Scientist: The target is speckle-type POZ protein B-like from Rhagoletis, possibly just one domain of it.

Target sequence: MAKVLLTAADKYAPEKLKVKCQQAMCSNLSVENALETLVLADLHSAHQLKAQAIDFINSHATDVLATSRWQSMITTHSHLFEEVLRKIATSQIPSTGLASKREIN

Starting minibinder: MDELIKEAKKEAKKLEKLLLKGPKHGRFGKIVKIILKAFIKIIEEVEEEKKEEEKEKGSEEEKEELIRKIKNLIRGLKLTAELLEAMNQ

Modelled complex:
Amino acid sequence: MAKVLLTAADKYAPEKLKVKCQQAMCSNLSVENALETLVLADLHSAHQLKAQAIDFINSHATDVLATSRWQSMITTHSHLFEEVLRKIATSQIPSTGLASKREIN
Amino acid sequence: MDELIKEAKKEAKKLEKLLLKGPKHGRFGKIVKIILKAFIKIIEEVEEEKKEEEKEKGSEEEKEELIRKIKNLIRGLKLTAELLEAMNQ
């Protein structure tokens, strides 16, 4: 099934299909599907969806990281575990974006 | 394999001690507490898988997969501790 979808995307203007798939999957992000969505985005090199999934996971970390799917990812998709963990850790430190908020005031 | 499991337990204990020393109310510290529970469960699962492999004389492929799983576990434990130490500074 996945090979057939990838082949079709490559033949029928794959960039447009990738954008539509990414938009649909992004709008459906939830605590229950975020980790599987991340895995699929990484598998298919859907870079924008991957970034959106990581941001969602970071925003909902206490719920998402309590799932059994997260437990399995530590050993089965260790590179994705590391990307998520680093994102969460770096989100603890204020960035230059705080200066933008202050200017709004 | 026994040495790898011992290393995983050592790293989990180190991570537990780091949680006790640092600020308990940081967002990352709360998340690491959740992840530590997952690490501990994986160690328990690996120990059970090792017992089943020894009992049933698992294939070399099954042994290699278990070793890779334990090595990934150790790498995750070390990264988590490294990041937590950086945040406690």
């Amino acid at each position: 099934m996945a090979k057939v979808l990838l082949t079709a995307a490559d033949k029928y203007a794959p960039e447009k299909l990738k954008v539509k798939c990414q938009q649909a999957m992004c709008s459906n992000l939830s605590v229950e599907n975020a980790l599987e969505t991340l895995v699929l985005a990484d598998l298919h090199s859907a870079h924008q969806l991957k970034a959106q999934a990581i941001d969602f996971i970071n925003s909902h970390a206490t719920d998402v990281l309590a799932t059994s799917r997260w437990q399995s990812m530590i050993t089965t998709h260790s590179h994705l575990f590391e990307e998520v963990l680093r994102k969460i850790a770096t989100s603890q430190i204020p960035s230059t974006g705080l200066a933008s908020k202050r200017e709004i005031n | 394999m026994d040495e790898l499991i011992k290393e995983a337990k050592k790293e989990a204990k180190k991570l537990e001690k780091l949680l006790l020393k640092g600020p308990k109310h940081g967002r990352f510290g709360k998340i690491v507490k959740i992840i530590l529970k997952a690490f501990i469960k994986i160690i328990e699962e690996v120990e059970e898988e090792k017992k089943e492999e020894e009992k049933e004389k698992g294939s070399e492929e099954e042994k290699e997969e278990l070793i890779r799983k334990i090595k990934n576990l150790i790498r995750g434990l070390k990264l988590t501790a490294e990041l937590l130490e950086a945040m406690n500074q």

Colleague: All structures and shifts in binding here are computed predictions rather than measurements.

Scientist: The first step is Arg27Leu in the binder's second helix. The arginine hydrogen-bonds to target Asn58, at both side chain and backbone, and rests against Gln92. What happens?

Colleague: Predicted binding is weaker. Leucine still reaches the target's Gln92, but its hydrocarbon side chain cannot make either hydrogen bond, which probably explains the loss.

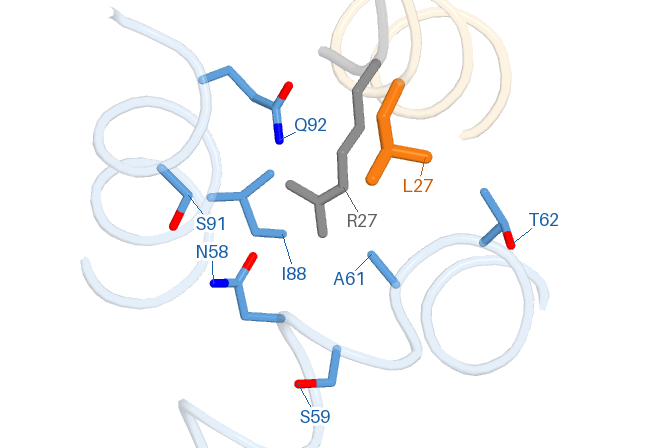
Arg27Leu near target Asn58 and Gln92, with the old side chain gray, the new one orange and target residues blue. Each close-up shows one of several predicted models, with close polar atoms joined by dashes; the text follows the consensus of the predictions, so the two can differ.

Scientist: What about Arg27Lys/Lys41Tyr/Leu79Ile? Besides those arginine contacts, Lys41 lies against target Gln71, and Leu79, in the binder's third helix, against target Glu82, Leu85 and Arg86.

Colleague: The predicted effect is negative. Lys27 keeps the backbone bond to target Asn58 but not the side-chain one, Tyr41 only grazes target Gln71, and Ile79 retains just target Glu82. Any of these could contribute.

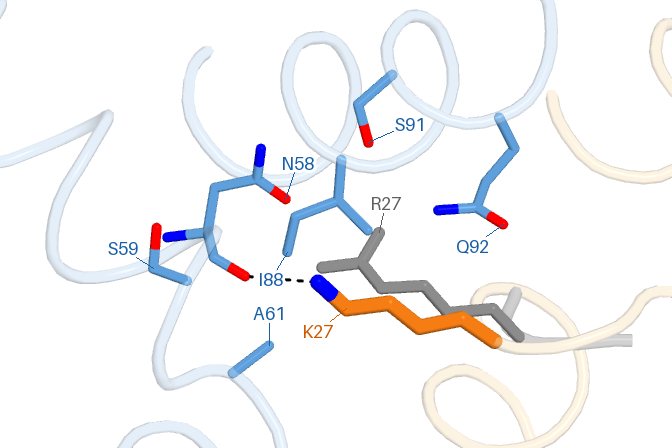
Arg27Lys beside target Asn58 and Gln92.

Scientist: And Arg27Gln, putting a neutral polar residue where the arginine holds target Asn58?

Colleague: Predicted affinity decreases. Glutamine merely brushes target Thr62 and Gln92, with no bond to Asn58. Polarity alone seems insufficient; arginine's reach and multiple hydrogen-bond donors likely matter.

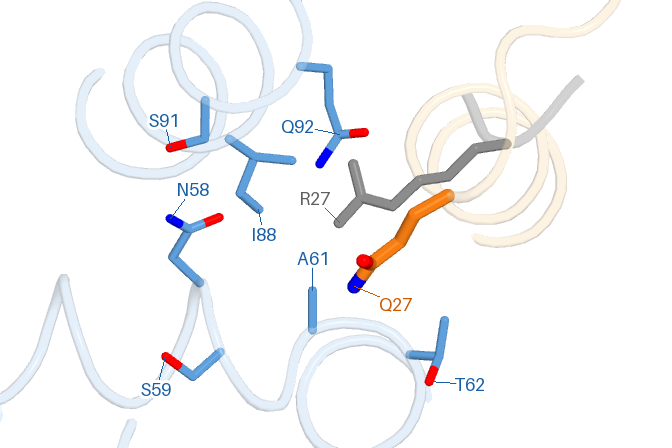
Arg27Gln near target Asn58, Thr62 and Gln92.

Scientist: Next is Ile42Trp/Glu45Arg/Leu79Ile. Ile42 sits against target Gln71, Ile74 and Thr75, Glu45 hydrogen-bonds to that Gln71, and Leu79 spans target Glu82, Leu85 and Arg86.

Colleague: Predicted binding is much weaker. Trp42 bonds to the target's Gln71 backbone and touches Ser72 and Thr75, but leaves Ile74. Arg45 finds no steady partner, and Ile79 again keeps only target Glu82. Lost hydrophobic packing is a plausible cause, though no change is isolated.

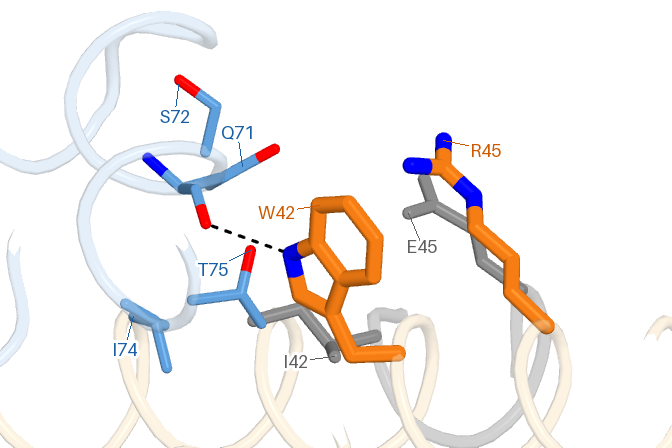
Ile42Trp/Glu45Arg with target Gln71, Ser72, Ile74 and Thr75.

Scientist: How does Ala38Gln fare? That second-helix alanine touches only target Gln71.

Colleague: It is predicted to strengthen binding, and this design becomes the current lead. Gln38 still contacts the target's Gln71 and adds hydrogen bonds to Trp70 and the backbone of Leu65. Its amide apparently reaches polar groups that a methyl cannot use.

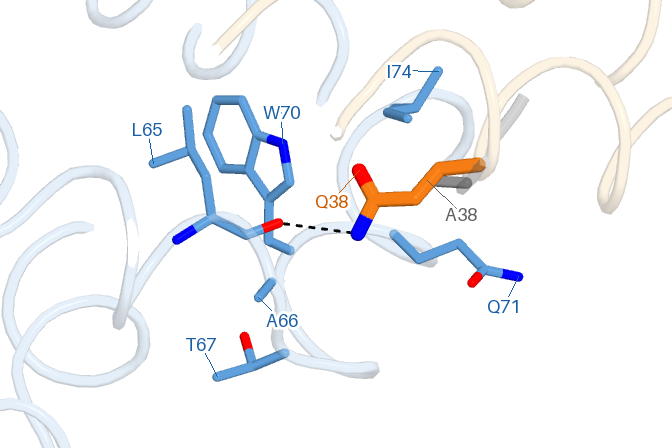
Ala38Gln among target Leu65, Trp70 and Gln71.

Scientist: With Gln38 in place, take Phe28Val/Gly76Gln/Leu83Met. Phe28 covers target Leu85, Ile88 and Ala89, Gly76 grazes target Phe81, and Leu83 meets target Leu85, Arg86 and Ala89.

Colleague: Predicted affinity decreases sharply. Val28 hardly reaches target Ile88 and Ala89, and Met83 keeps only target Leu85. Gln76 gains contact with target Ile74, Ser78 and Phe81, but that may not offset the thinner cover around the target's Leu85 and Ala89.

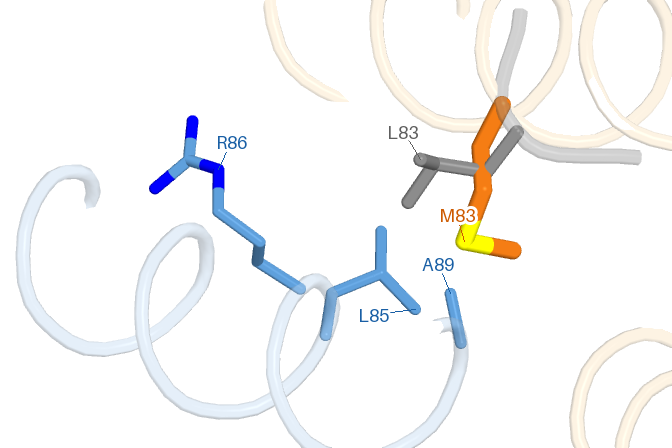
Leu83Met beside target Leu85, Arg86 and Ala89.

Scientist: What does Phe28Val do alone, replacing the ring over target Leu85, Ile88 and Ala89?

Colleague: It scores below the current lead. Valine touches target Gln92 instead and seems too short to cover that hydrophobic patch. The drop is smaller than with all three changes, so the other two probably add a cost between them.

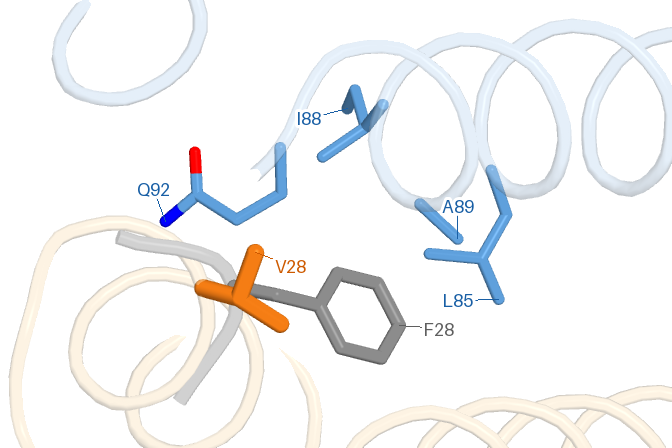
Phe28Val near target Leu85, Ile88, Ala89 and Gln92.

Scientist: Then comes Arg27Lys/Ile35Leu/Ile42Ala. Arg27 bonds to target Asn58, Ile35 contacts target Leu65 and Phe81, and Ile42 lies along target Gln71, Ile74 and Thr75.

Colleague: The predicted effect is strongly negative. Lys27 again keeps only its backbone bond to target Asn58. Leu35 trades target Leu65 for Trp70 and Leu85 while keeping Phe81, and Ala42 scarcely touches target Gln71. The emptied space at binder position 42 is a suspect, but the effects cannot be separated.

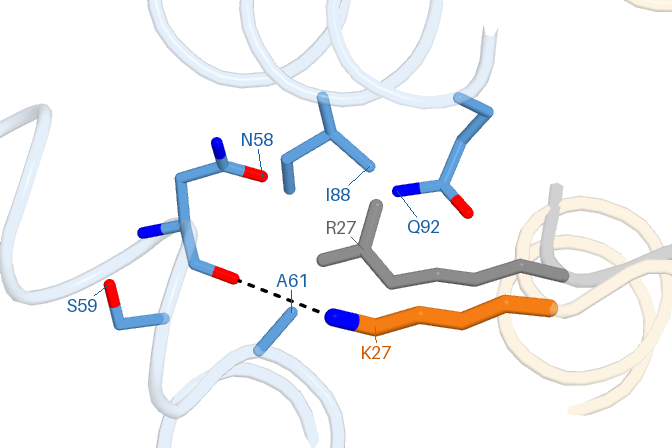
Arg27Lys with target Asn58, Ile88 and Gln92.

Scientist: What of Phe39Leu? This second-helix phenylalanine nestles against target Ile74 and Phe81.

Colleague: That is predicted to weaken binding. Leucine holds target Ile74 but loses Phe81, and the bond between binder Glu45 and target Gln71 also goes. The larger aromatic ring seems needed to bridge both hydrophobic residues.

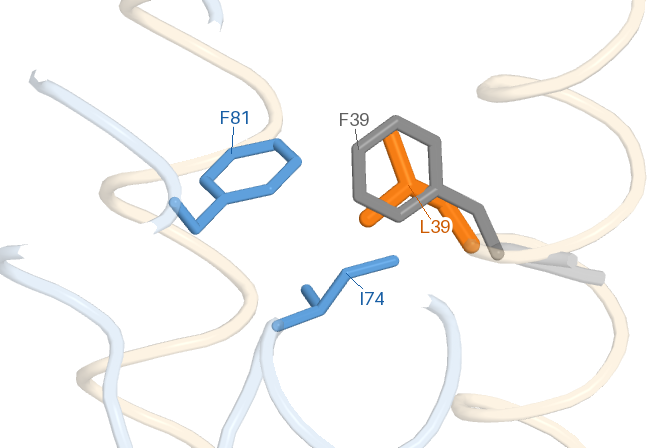
Phe39Leu beside target Ile74 and Phe81.

Scientist: And Phe28Ala, at the ring that covers target Leu85, Ile88 and Ala89?

Colleague: Predicted binding is far weaker. Alanine contacts only target Gln92. The order of phenylalanine, then valine, then alanine suggests that this site rewards nonpolar bulk.

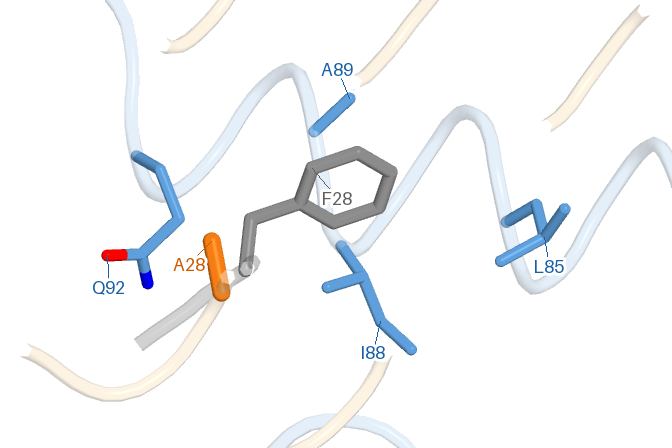
Phe28Ala near target Leu85, Ile88, Ala89 and Gln92.

Scientist: Lys69, in the binder's third helix, leans on target Thr75. What does Lys69Arg do?

Colleague: Predicted affinity is essentially unchanged, so the current lead stays. Arginine makes the same contact, and either long, positive side chain appears to serve.

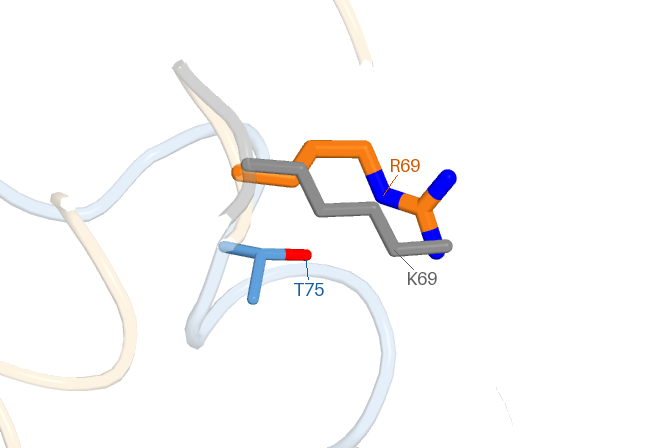
Lys69Arg next to target Thr75.

Scientist: Consider Gly26Leu/Lys41Asn/Gly76Ala. Gly26, in a binder loop, has no steady target contact, while Lys41 now only brushes target Gln71 and Gly76 grazes target Phe81.

Colleague: Predicted affinity increases, and all three carry forward into the current lead. Asn41 hydrogen-bonds to target Gln71, Ala76 settles against target Phe81, and Leu26 stays clear of the target. Binder Gln38 also swaps its bond to target Trp70 for one to the Thr67 backbone. The new contacts may help, as may alanine's greater liking for helices than glycine's, but no single change can be credited.

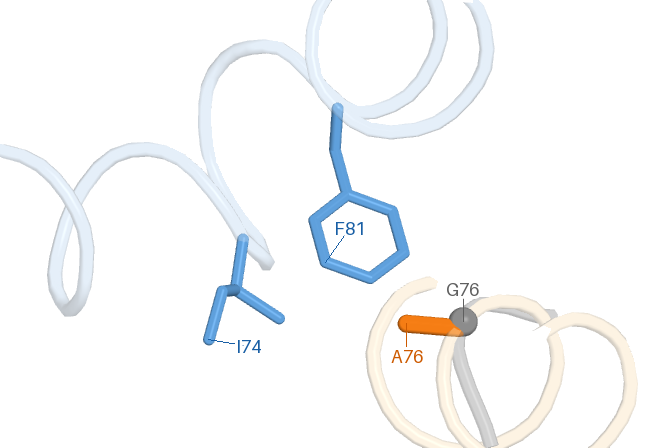
Gly76Ala near target Ile74 and Phe81.

Scientist: How about Met87Arg, near the binder's end? The methionine just skims target Ala89.

Colleague: The predicted effect is neutral, and the change is not kept. Arginine bonds to the backbone of target Ala89, but at the interface's edge, competition from water may cancel the gain.

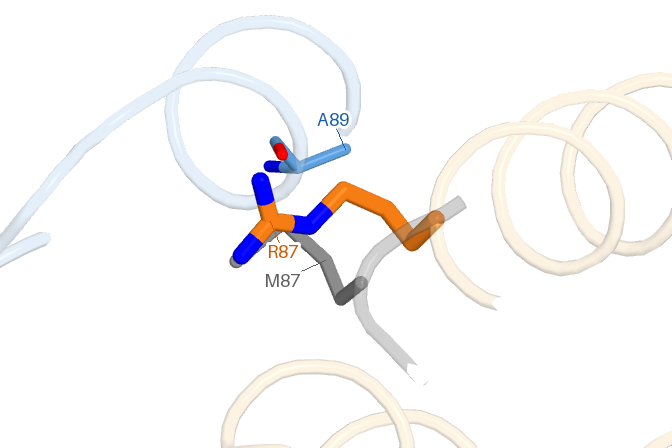
Met87Arg beside target Ala89.

Scientist: Now Val32Ala/Gln38Met/Phe39Ala. Val32 has no lasting target contact, Gln38 bonds to the backbone of target Leu65 and Thr67 and touches Gln71, and Phe39 bridges target Ile74 and Phe81.

Colleague: This scores below the current lead. Met38 lies against target Ala66, Trp70, Gln71 and Ile74 but makes no hydrogen bonds, and neither new alanine holds the target. Losing the amide and the ring together probably outweighs the methionine's packing.

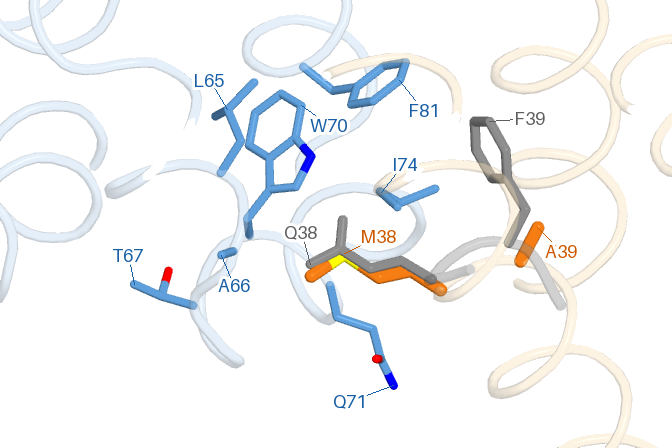
Gln38Met/Phe39Ala with target Leu65, Thr67, Trp70, Ile74 and Phe81.

Scientist: What if that ring against target Ile74 and Phe81 is replaced through Phe39Lys?

Colleague: It is predicted to weaken binding greatly. Like leucine, lysine keeps target Ile74 and loses Phe81, but it also brings a charge into nonpolar surroundings, which likely adds to the cost. Binder Asn41 loses its bond to target Gln71 as well.

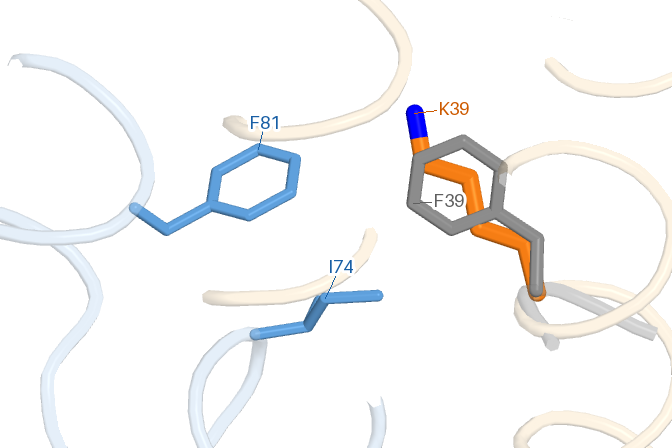
Phe39Lys near target Ile74 and Phe81.

Scientist: And Ile35Ala, where the isoleucine meets target Leu65 and Phe81?

Colleague: Predicted binding is weaker. Alanine makes no steady target contact, presumably leaving a gap in the hydrophobic middle of the interface.

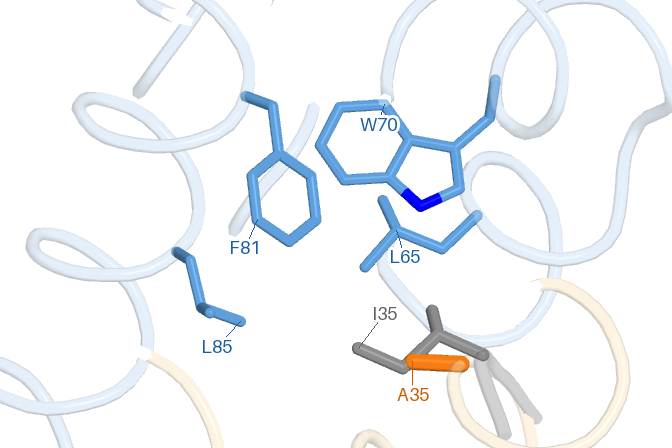
Ile35Ala among target Leu65, Trp70, Phe81 and Leu85.

Scientist: Leu83 rests on target Leu85, Arg86 and Ala89. What comes of Leu83Ile?

Colleague: It scores level with the current lead and is not adopted. Isoleucine keeps only target Leu85, so the other two contacts may contribute little.

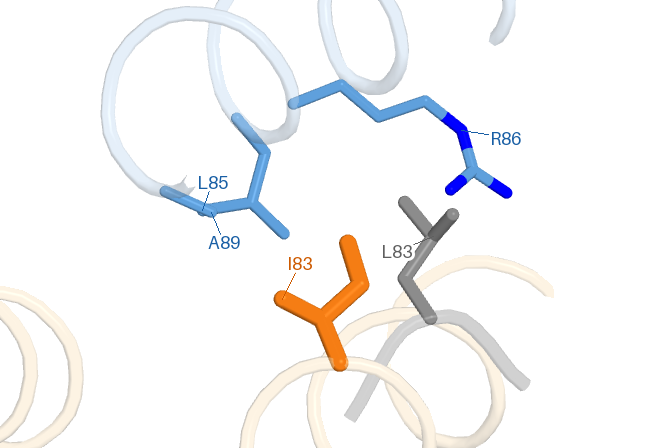
Leu83Ile beside target Leu85, Arg86 and Ala89.

Scientist: What about His25Phe? That binder loop histidine has no steady contact with the target.

Colleague: Predicted binding stays about the same. Phenylalanine does not engage the target either, so it apparently has nothing to add.

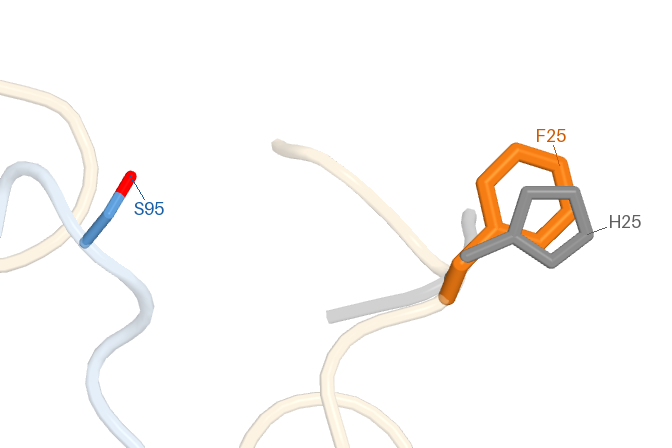
His25Phe with target Ser95.

Scientist: Which design comes out best overall?

Colleague: The one carrying Gly26Leu/Ala38Gln/Lys41Asn/Gly76Ala. Its predicted binding is much stronger than the starting design's, and its interface is modelled with confidence.

Final sequence: MDELIKEAKKEAKKLEKLLLKGPKHLRFGKIVKIILKQFINIIEEVEEEKKEEEKEKGSEEEKEELIRKIKNLIRALKLTAELLEAMNQ

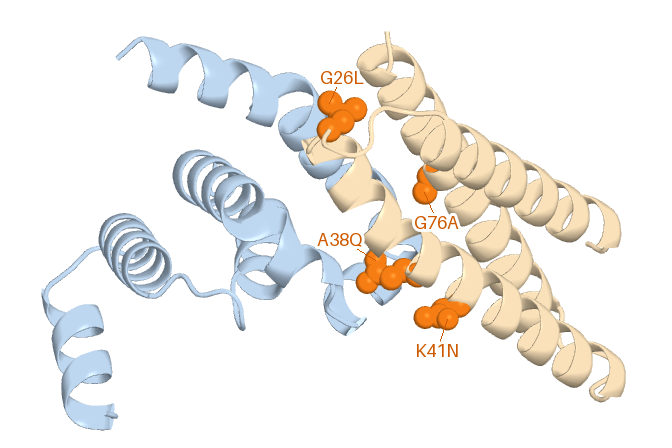
The whole final complex, with the target pale blue, the binder pale orange and side chains that differ from the start as orange spheres.

Scientist: So what does this target want from a binder?

Colleague: The predictions favor large hydrophobic side chains flanked by well-placed hydrogen bonds. Binder Phe28 covers target Leu85, Ile88 and Ala89, while binder Ile35 and Phe39 meet target Leu65, Ile74 and Phe81. On the polar side, they favor binder Arg27 for target Asn58, and binder Gln38 for the backbone around target Leu65 and Thr67.

The binder's Asn41, Ile42, Glu45, Ala76 and Leu79 also belong to the favored design, though each is varied only alongside other changes. Binder positions 25, 69, 83 and 87 tolerate the single replacements tried. The predictions argue against shrinking the binder's Phe28, Ile35 or Phe39, putting a charge at position 39, or giving up the hydrogen bonds of Arg27.